# Reshaping a helical minibinder against a DUF1844 protein

The target is a DUF1844 domain-containing protein from a Deltaproteobacteria bacterium. The site is a helical surface, flanked by loops, where serines and threonines sit among hydrophobic side chains.

Target sequence: MGEERVEEKKGFKVVDKRFFARKEENAQKEETRSQESIPKITFSSFIYSLSTTCLMHLGEIPEPTTKQIQKNLPMAKQTIDLLEILAEKTKGNLTPEEDGLLKSLLTELRIRYIKAISQT

Starting 91-residue minibinder: HKLTKEEKQQILETALLEVLIILTYMFVENLFILTQAVQKVKDAGDDEIDEEALEKALRKAFKEIEKKNKKYLKAARKVIKKAEKELEKGQ

The two are predicted to dock like this:
Amino acid sequence: MGEERVEEKKGFKVVDKRFFARKEENAQKEETRSQESIPKITFSSFIYSLSTTCLMHLGEIPEPTTKQIQKNLPMAKQTIDLLEILAEKTKGNLTPEEDGLLKSLLTELRIRYIKAISQT
Amino acid sequence: HKLTKEEKQQILETALLEVLIILTYMFVENLFILTQAVQKVKDAGDDEIDEEALEKALRKAFKEIEKKNKKYLKAARKVIKKAEKELEKGQ
Repeated sequence: MGEERVEEKKGFKVVDKRFFARKEENAQKEETRSQESIPKITFSSFIYSLSTTCLMHLGEIPEPTTKQIQKNLPMAKQTIDLLEILAEKTKGNLTPEEDGLLKSLLTELRIRYIKAISQT
Repeated sequence: HKLTKEEKQQILETALLEVLIILTYMFVENLFILTQAVQKVKDAGDDEIDEEALEKALRKAFKEIEKKNKKYLKAARKVIKKAEKELEKGQ
């Protein structure tokens, strides 16, 4: 029983730092994430991974195999559509934090998508 | 050079998230390839689906998926190997 939460208090705010750049600043003001134990796959980490996939297809961040920018706007749109399906199917069944995250991600991705197709 | 428990946990969390991102990217691409193949067959037919054309399109799509998935799984394995190496260096 001598273990401390210090080991679990590693300060990386993985979810918060993986939000879009404008969300990163706000996440830094909440708390340093003290991770307790083995990472879990949560609804939040799942929709984060979908949003990251969308950003890769938008050409905002490098894709995972070549580590190069690979824009593919039809796939970006498909990824947004998947997130919209999740938003509809989870109505009334999300925590406030999950709901806020999903709405924020969709809003940001839609804006970036519109911007990207206007530059094509 | 000894890693703290927090540092070991961060290495594992980073690797798990990177693998999740790779697998999510793979899933979205697989879905796109399949839906696009079906849509092309539907666009070529009026109200009827040419079953032979559909079978050919799906077989081609699965071959492409299989080839691409091998690359994504290789990338995921590299992430895991990198994490293992980081953990060994901190022992």

The structures and binding effects are all computed estimates that only experiments could confirm.

The binder's first helix runs from the target's Pro39 loop, across Ser49 and Thr53, to Met75 and Gln78. Its second helix reaches target Thr65. Each round makes substitutions in the incumbent, the best design so far, and they carry forward only if the variant replaces it.

## Round 1

Changing binder Glu13 to Ile and Phe32 to His is predicted to impair binding. Ile13 still meets target Pro39, while His32 keeps target Pro74 and Met75 and hydrogen-bonds to Gln78. Elsewhere, binder Leu16 and Leu17 lose target Ile41 and Tyr48, respectively. The cost could lie there or in the smaller, more polar ring.

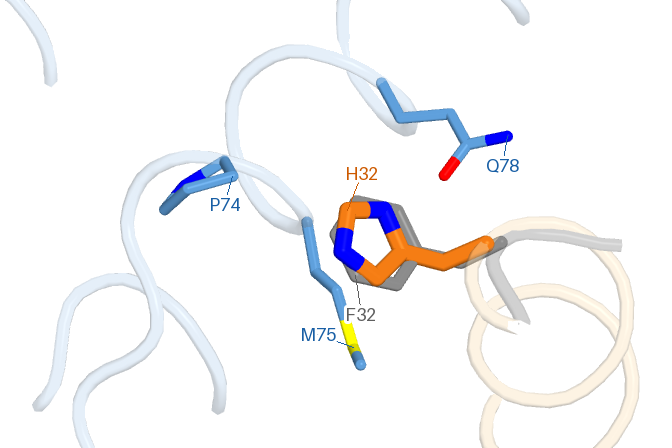
Phe32 to His, with the old binder superposed on the new pose, shows the old side chain in gray, the new in orange, and target Pro74, Met75 and Gln78 in blue. Throughout, dashed lines are the polar contacts of just the one model drawn; the text follows the consensus of the predictions, so the two can differ.

## Round 2

The binder takes Lys5 to Leu and Leu20 to Val, a combination computed to be unfavorable. Leu5 only grazes target Glu36. Where Leu20 rests against target Ile41, Ser45 and Ser49, valine loses Ser45 and scarcely reaches the others, suggesting that it is too short.

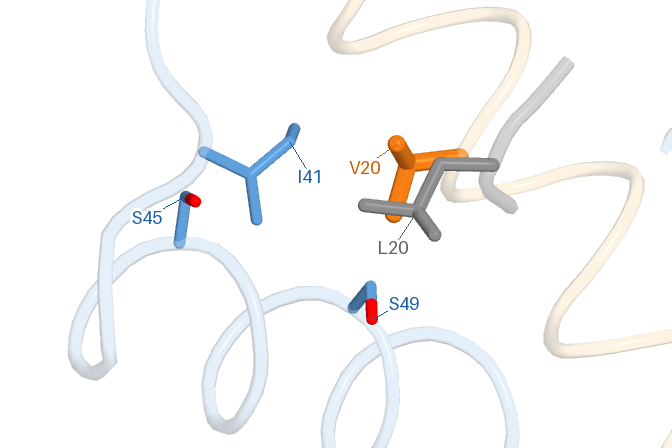
Leu20 to Val is shown with target Ile41, Ser45 and Ser49.

## Round 3

With binder Lys5 to Trp and Glu13 to Leu, predicted binding is about the same. Position 5 makes no lasting contact before or after, and Leu13 stays against target Pro39. The pose shifts and binder Leu17 leaves target Tyr48, apparently at little net cost.

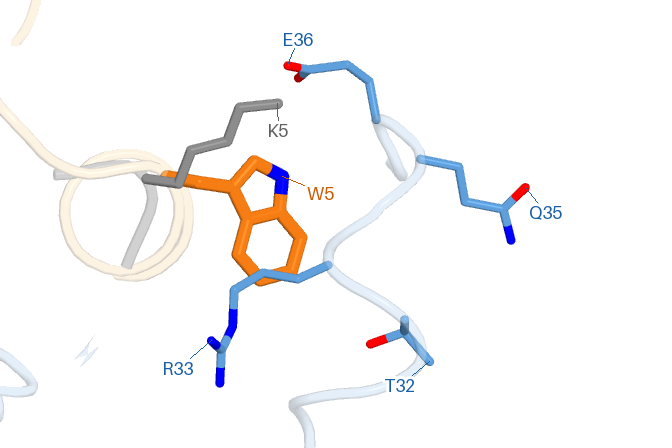
Lys5 to Trp is overlaid near target Thr32, Arg33, Gln35 and Glu36.

## Round 4

Binder Glu7 to Gln and Tyr25 to Trp together are predicted to impair binding. Position 7 lies off the interface. Trp25 retains target Met56, His57, Glu63 and Pro64, but loses both the packing and the backbone hydrogen bond to Thr53. The larger ring may keep the helix from seating closely.

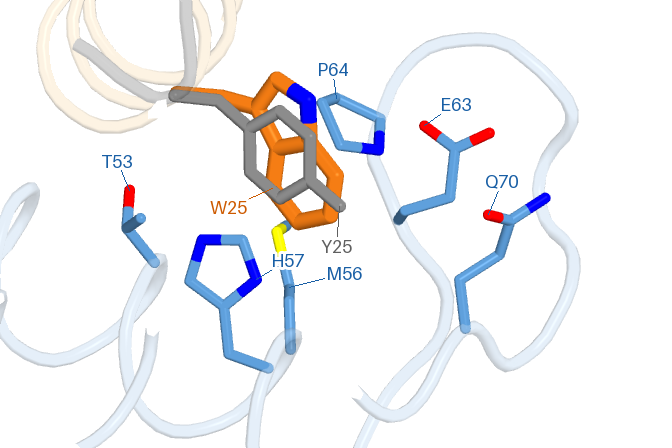
Tyr25 to Trp appears among target Thr53, Met56, His57, Glu63 and Pro64.

## Round 5

Substituting binder Glu7 to Pro and Leu20 to Gln is computed to be roughly neutral. Pro7 stays clear of the target. Gln20 trades leucine's packing for hydrogen bonds to target Ser45 and Ser49, which may offset binder Leu16 leaving target Ile41 and binder Thr24 losing its bond to target Ser49.

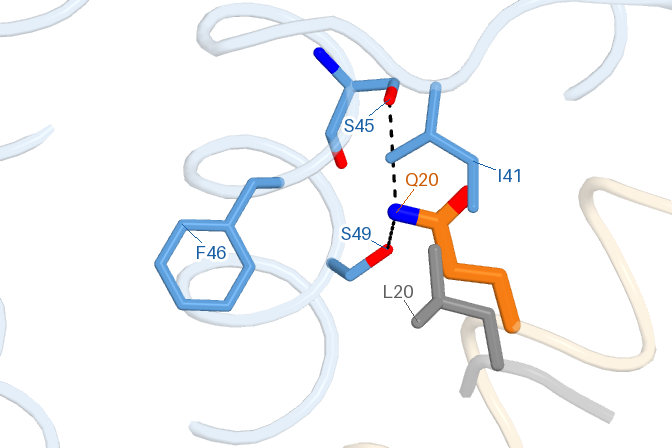
Leu20 to Gln is drawn beside target Ile41, Ser45, Phe46 and Ser49.

## Round 6

Next come binder Glu13 to Gln and Phe32 to Leu, and the computed effect is unfavorable. The variant cannot be placed reliably on the target, so there are no new contacts to explain the result.

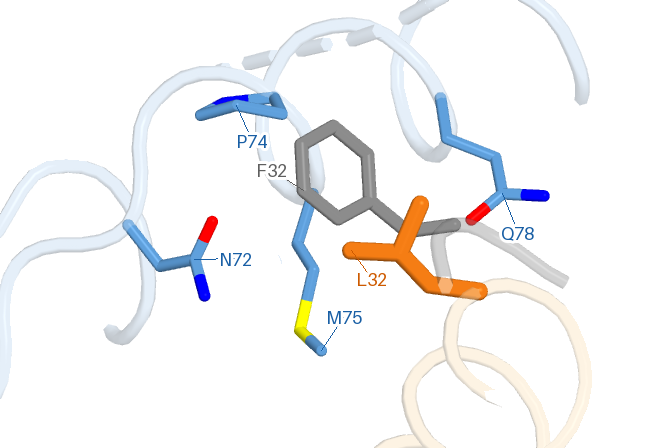
Phe32 to Leu is shown with target Asn72, Pro74, Met75 and Gln78.

## Round 7

Binder Glu6 to Ala and Lys67 to Arg leave predicted binding essentially unchanged. These positions, on the first and second helices respectively, have no persistent target contact in either design.

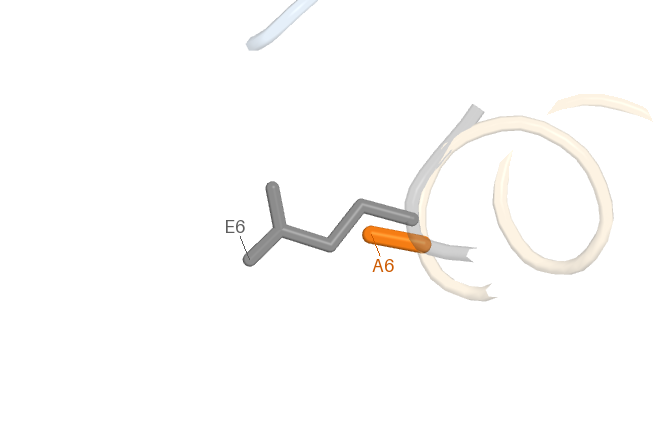
Glu6 to Ala is overlaid with no target residue close enough to draw.

## Round 8

Changing binder Leu17 to Met and Val28 to Thr is predicted to improve binding greatly. Leu17 meets only target Tyr48, whereas the flexible methionine also reaches Ser45 and Ser49. Thr28 preserves valine's contact with target Thr53 and its backbone bond to Gln78, and adds a hydrogen bond to target His57. Threonine offers a hydroxyl in nearly the same shape, which plausibly suits this partly polar spot. Either substitution could carry the gain, and both enter the new incumbent.

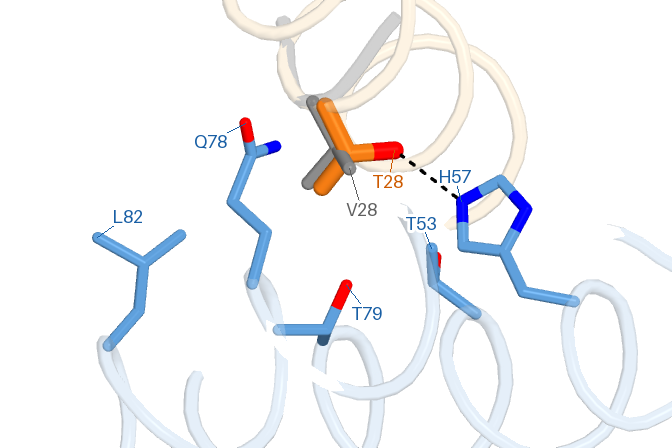
Val28 to Thr is overlaid among target Thr53, His57, Gln78, Thr79 and Leu82.

## Round 9

The pairing of binder Leu20 to Ile and Phe32 to Met is computed to be strongly unfavorable. Ile20 keeps target Ile41 but loses Ser45 and Ser49, and binder Leu16 also leaves that isoleucine. Met32 touches target Pro74, Met75 and Gln78, and binder Gln9 gains a bond to the target's Ser37 backbone. Branching near the backbone at position 20, or losing the ring at 32, may outweigh these contacts.

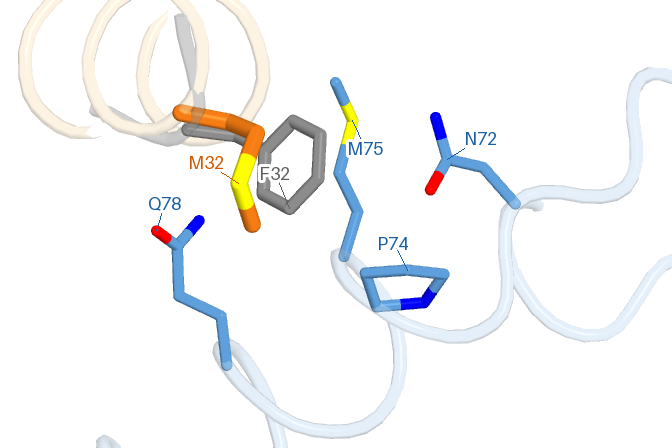
Phe32 to Met appears beside target Asn72, Pro74, Met75 and Gln78.

## Round 10

Binder Ile21 to Ser with Glu84 to Phe is predicted to impair binding. Position 84 is away from the target. Ile21 sits against target Ser49 and Thr52, whereas serine makes only glancing contacts and probably underfills the space. Binder Met17 also loses target Ser49, and binder Tyr25 its backbone bond to target Thr53.

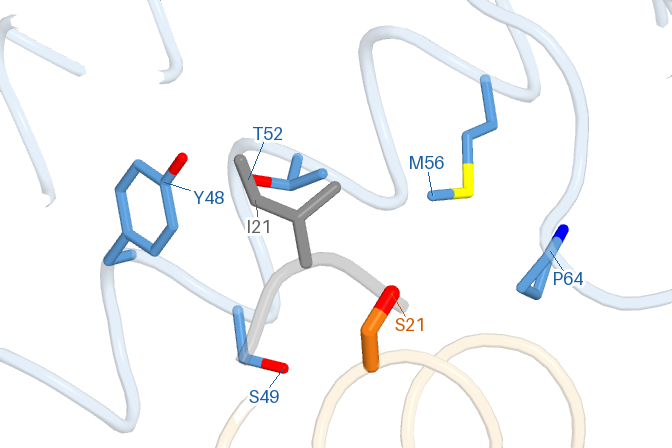
Ile21 to Ser is drawn with target Tyr48, Ser49, Thr52, Met56 and Pro64.

## Round 11

For binder Ile22 to Phe and Arg77 to Thr, the computed result is unfavorable. Phe22 keeps target Pro64 and adds Thr65, while position 77 remains off the interface. Binder Thr24 exchanges its bond to the target's Ser49 side chain for bonds to that residue's backbone and Thr53. These contacts do not clearly explain the decline.

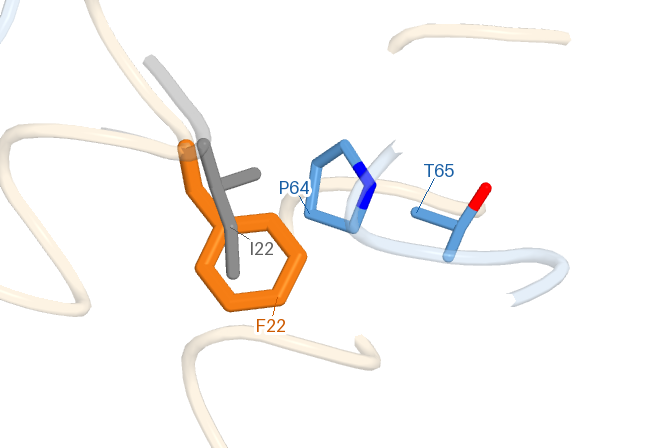
Ile22 to Phe is shown beside target Pro64 and Thr65.

## Round 12

On the binder's second helix, Lys71 to Ala and Glu84 to Lys are computed to be about neutral. Ala71 settles against target Thr65, which lysine only brushes, and position 84 stays out of contact. A closer fit at this edge seems to add little.

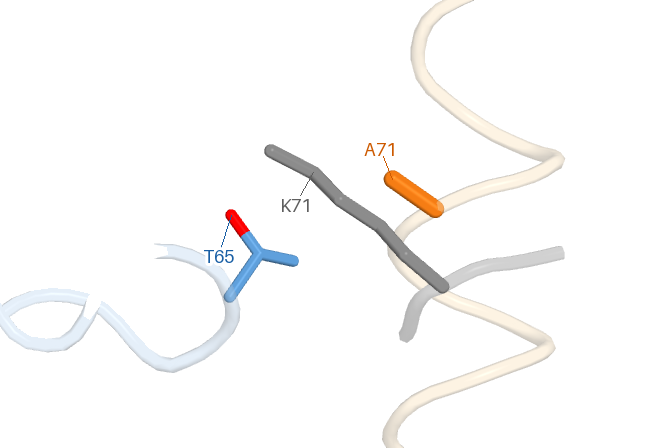
Lys71 to Ala appears next to target Thr65.

## Round 13

Binder Phe32 to Tyr and Arg77 to Lys make little difference to predicted binding. Tyr32 retains target Pro74 and Met75 and adds a backbone hydrogen bond to Gln78, while Lys77 does not engage the target. Preserving the six-membered aromatic ring may be why this variant holds level.

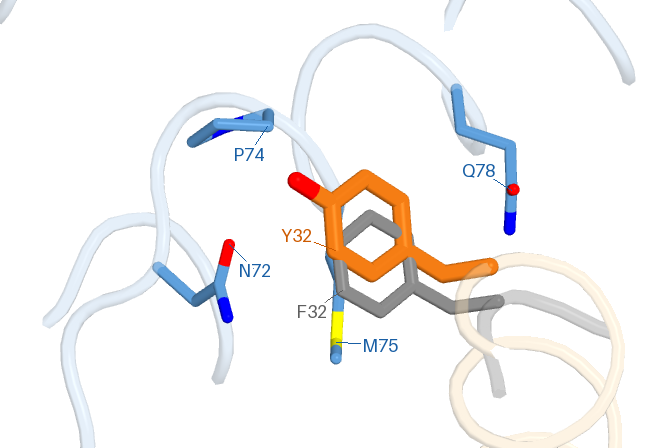
Phe32 to Tyr is drawn with target Asn72, Pro74, Met75 and Gln78.

## Round 14

Taking binder Thr24 to Gln and Arg77 to Gln is predicted to impair binding. Gln77 makes no lasting contact. Gln24 keeps threonine's partners and adds target Phe46 and a bond to the Leu50 backbone, while binder Ile21 gains target Met56. However, binder Tyr25 loses its backbone bond to target Thr53, so the longer side chain may disturb the helix's seating.

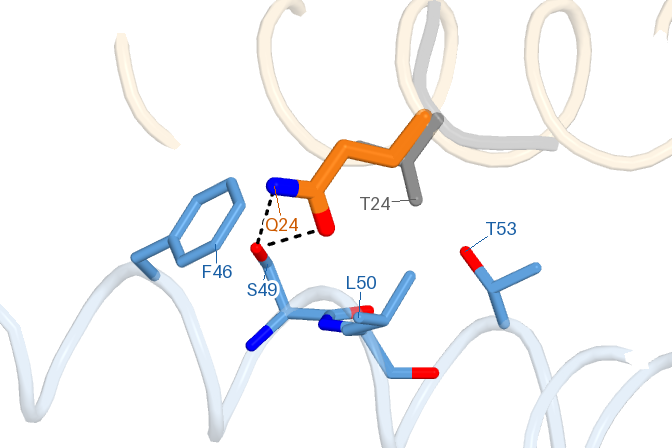
Thr24 to Gln is shown among target Phe46, Ser49, Leu50 and Thr53.

## Round 15

Together, binder Phe27 to Ile and Leu31 to Arg are computed to be highly unfavorable. Position 27 loses its faint contact with target Leu82. Arg31 reaches that leucine as well as target Gln78, but binder Thr28 loses its backbone bond to Gln78. That loss, or a charge beside a hydrophobic residue, could be responsible.

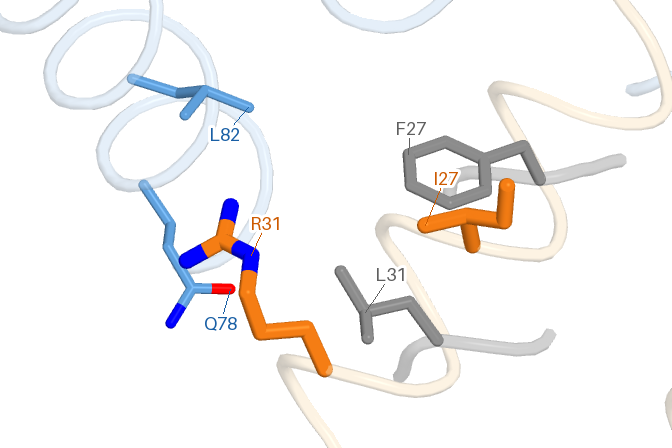
Leu31 to Arg and Phe27 to Ile appear with target Gln78 and Leu82.

## Round 16

After binder Lys5 to Leu and Glu84 to Tyr, predicted binding stays about level. The pose shifts, but neither position holds a target contact. This tolerance of Leu5 points toward Val20 as the liability in round 2, although the backgrounds differ.

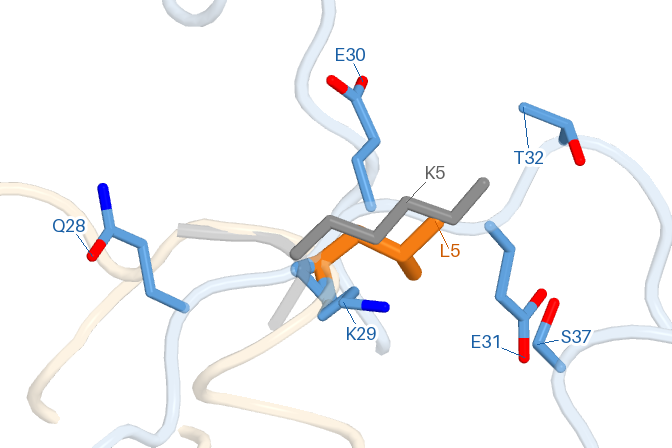
Lys5 to Leu is overlaid near target Gln28 through Thr32 and Ser37.

## Round 17

Binder Gln9 to Asn and Tyr25 to Leu are predicted to impair binding severely. Asn9 gains only a light touch on target Ser37. Leu25 keeps most of tyrosine's neighbors but loses target His57 and the backbone bond to Thr53. Since tryptophan also loses that bond, tyrosine's particular shape probably matters more than hydrophobic bulk.

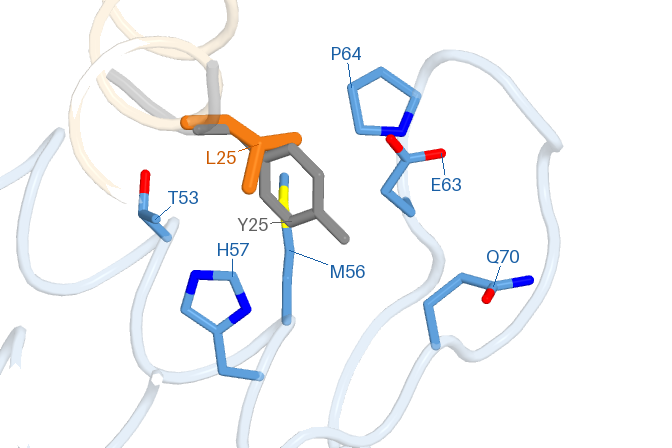
Tyr25 to Leu is drawn among target Thr53, Met56, His57, Glu63 and Pro64.

## Round 18

Substituting binder Leu12 to Lys and Thr35 to Arg is computed to be favorable. Lys12 maintains leucine's contact with target Pro39, presumably through its aliphatic stem. Thr35 scarcely reaches target Gln78, whereas the longer arginine hydrogen-bonds to it. That bond is a plausible source of the gain, though neither substitution is tested alone. Both pass into the new incumbent.

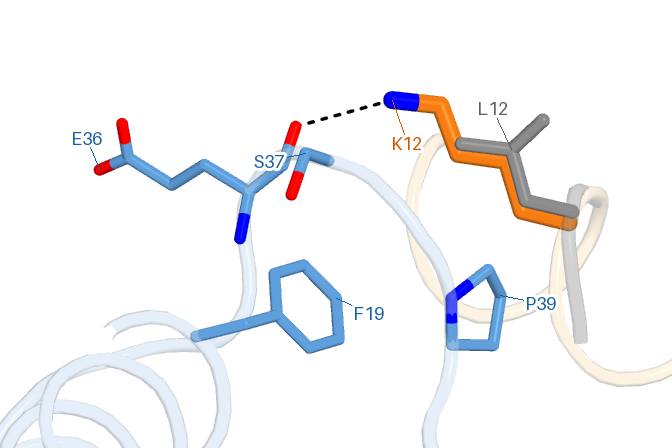
Leu12 to Lys is shown with target Phe19, Glu36, Ser37 and Pro39.

## Round 19

With binder Phe32 to His and Tyr72 to Ile, the computed effect is strongly unfavorable. Ile72 still meets target Thr65, but His32 keeps only target Met75, losing Pro74 and Gln78 along with the backbone bond. Binder Leu20 gains target Ile41, while binder Thr24 swaps target Leu50 for Phe46 and moves its hydrogen bond to the Ser49 backbone. As in round 1, histidine looks a poor replacement for phenylalanine, though Ile72 may contribute.

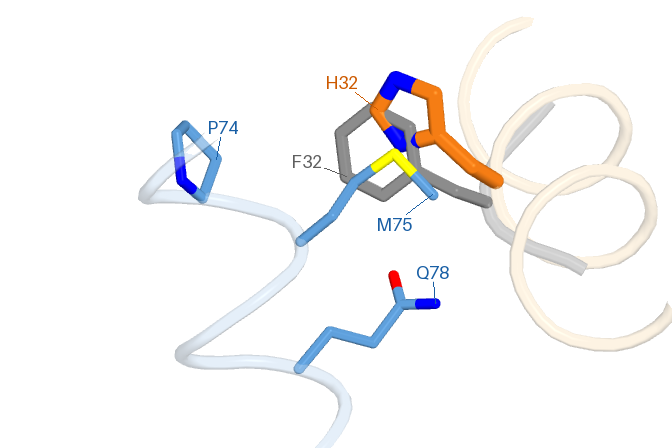
Phe32 to His appears beside target Pro74, Met75 and Gln78.

## The final design and what the target wants

The best design is the round 18 incumbent, carrying Leu12 to Lys, Leu17 to Met, Val28 to Thr and Thr35 to Arg. It is predicted to bind far better than the start, with a confidently modelled interface.

Final sequence: HKLTKEEKQQIKETALMEVLIILTYMFTENLFILRQAVQKVKDAGDDEIDEEALEKALRKAFKEIEKKNKKYLKAARKVIKKAEKELEKGQ

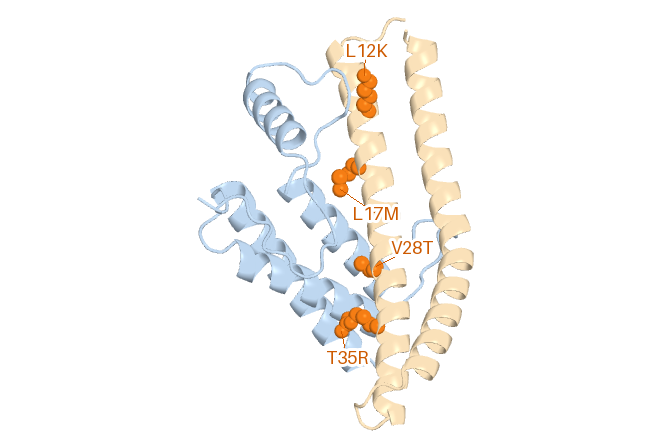
The whole final complex shows the target in pale blue, the binder in pale orange, and side chains that differ from the start as orange spheres.

The predictions favor a helix that combines close packing with well-placed hydrogen bonds, although paired substitutions make each positional preference an inference. Along target Ser45 to Thr52, they favor flexible Met17, Leu20 and Ile21 on the binder, with hydrogen-bonding glutamine tolerated at 20. In the center, compact binder Thr24 and Thr28 bond to target Ser49 and His57, while binder Tyr25 spans target Thr53 to Pro64. Further along, target Pro74 and Met75 suit phenylalanine or tyrosine at binder position 32, and target Gln78 suits binder Leu31 and a long donor such as Arg35.

On the binder, the predictions disfavor valine or isoleucine at 20, serine at 21, larger side chains at 22 and 24, tryptophan or leucine at 25, Arg31 combined with Ile27, and histidine, leucine or methionine at 32. Peripheral substitutions offer little predicted benefit. Extra contacts appear most useful when they preserve the existing hydrogen bonds to target Ser49, Thr53 and Gln78.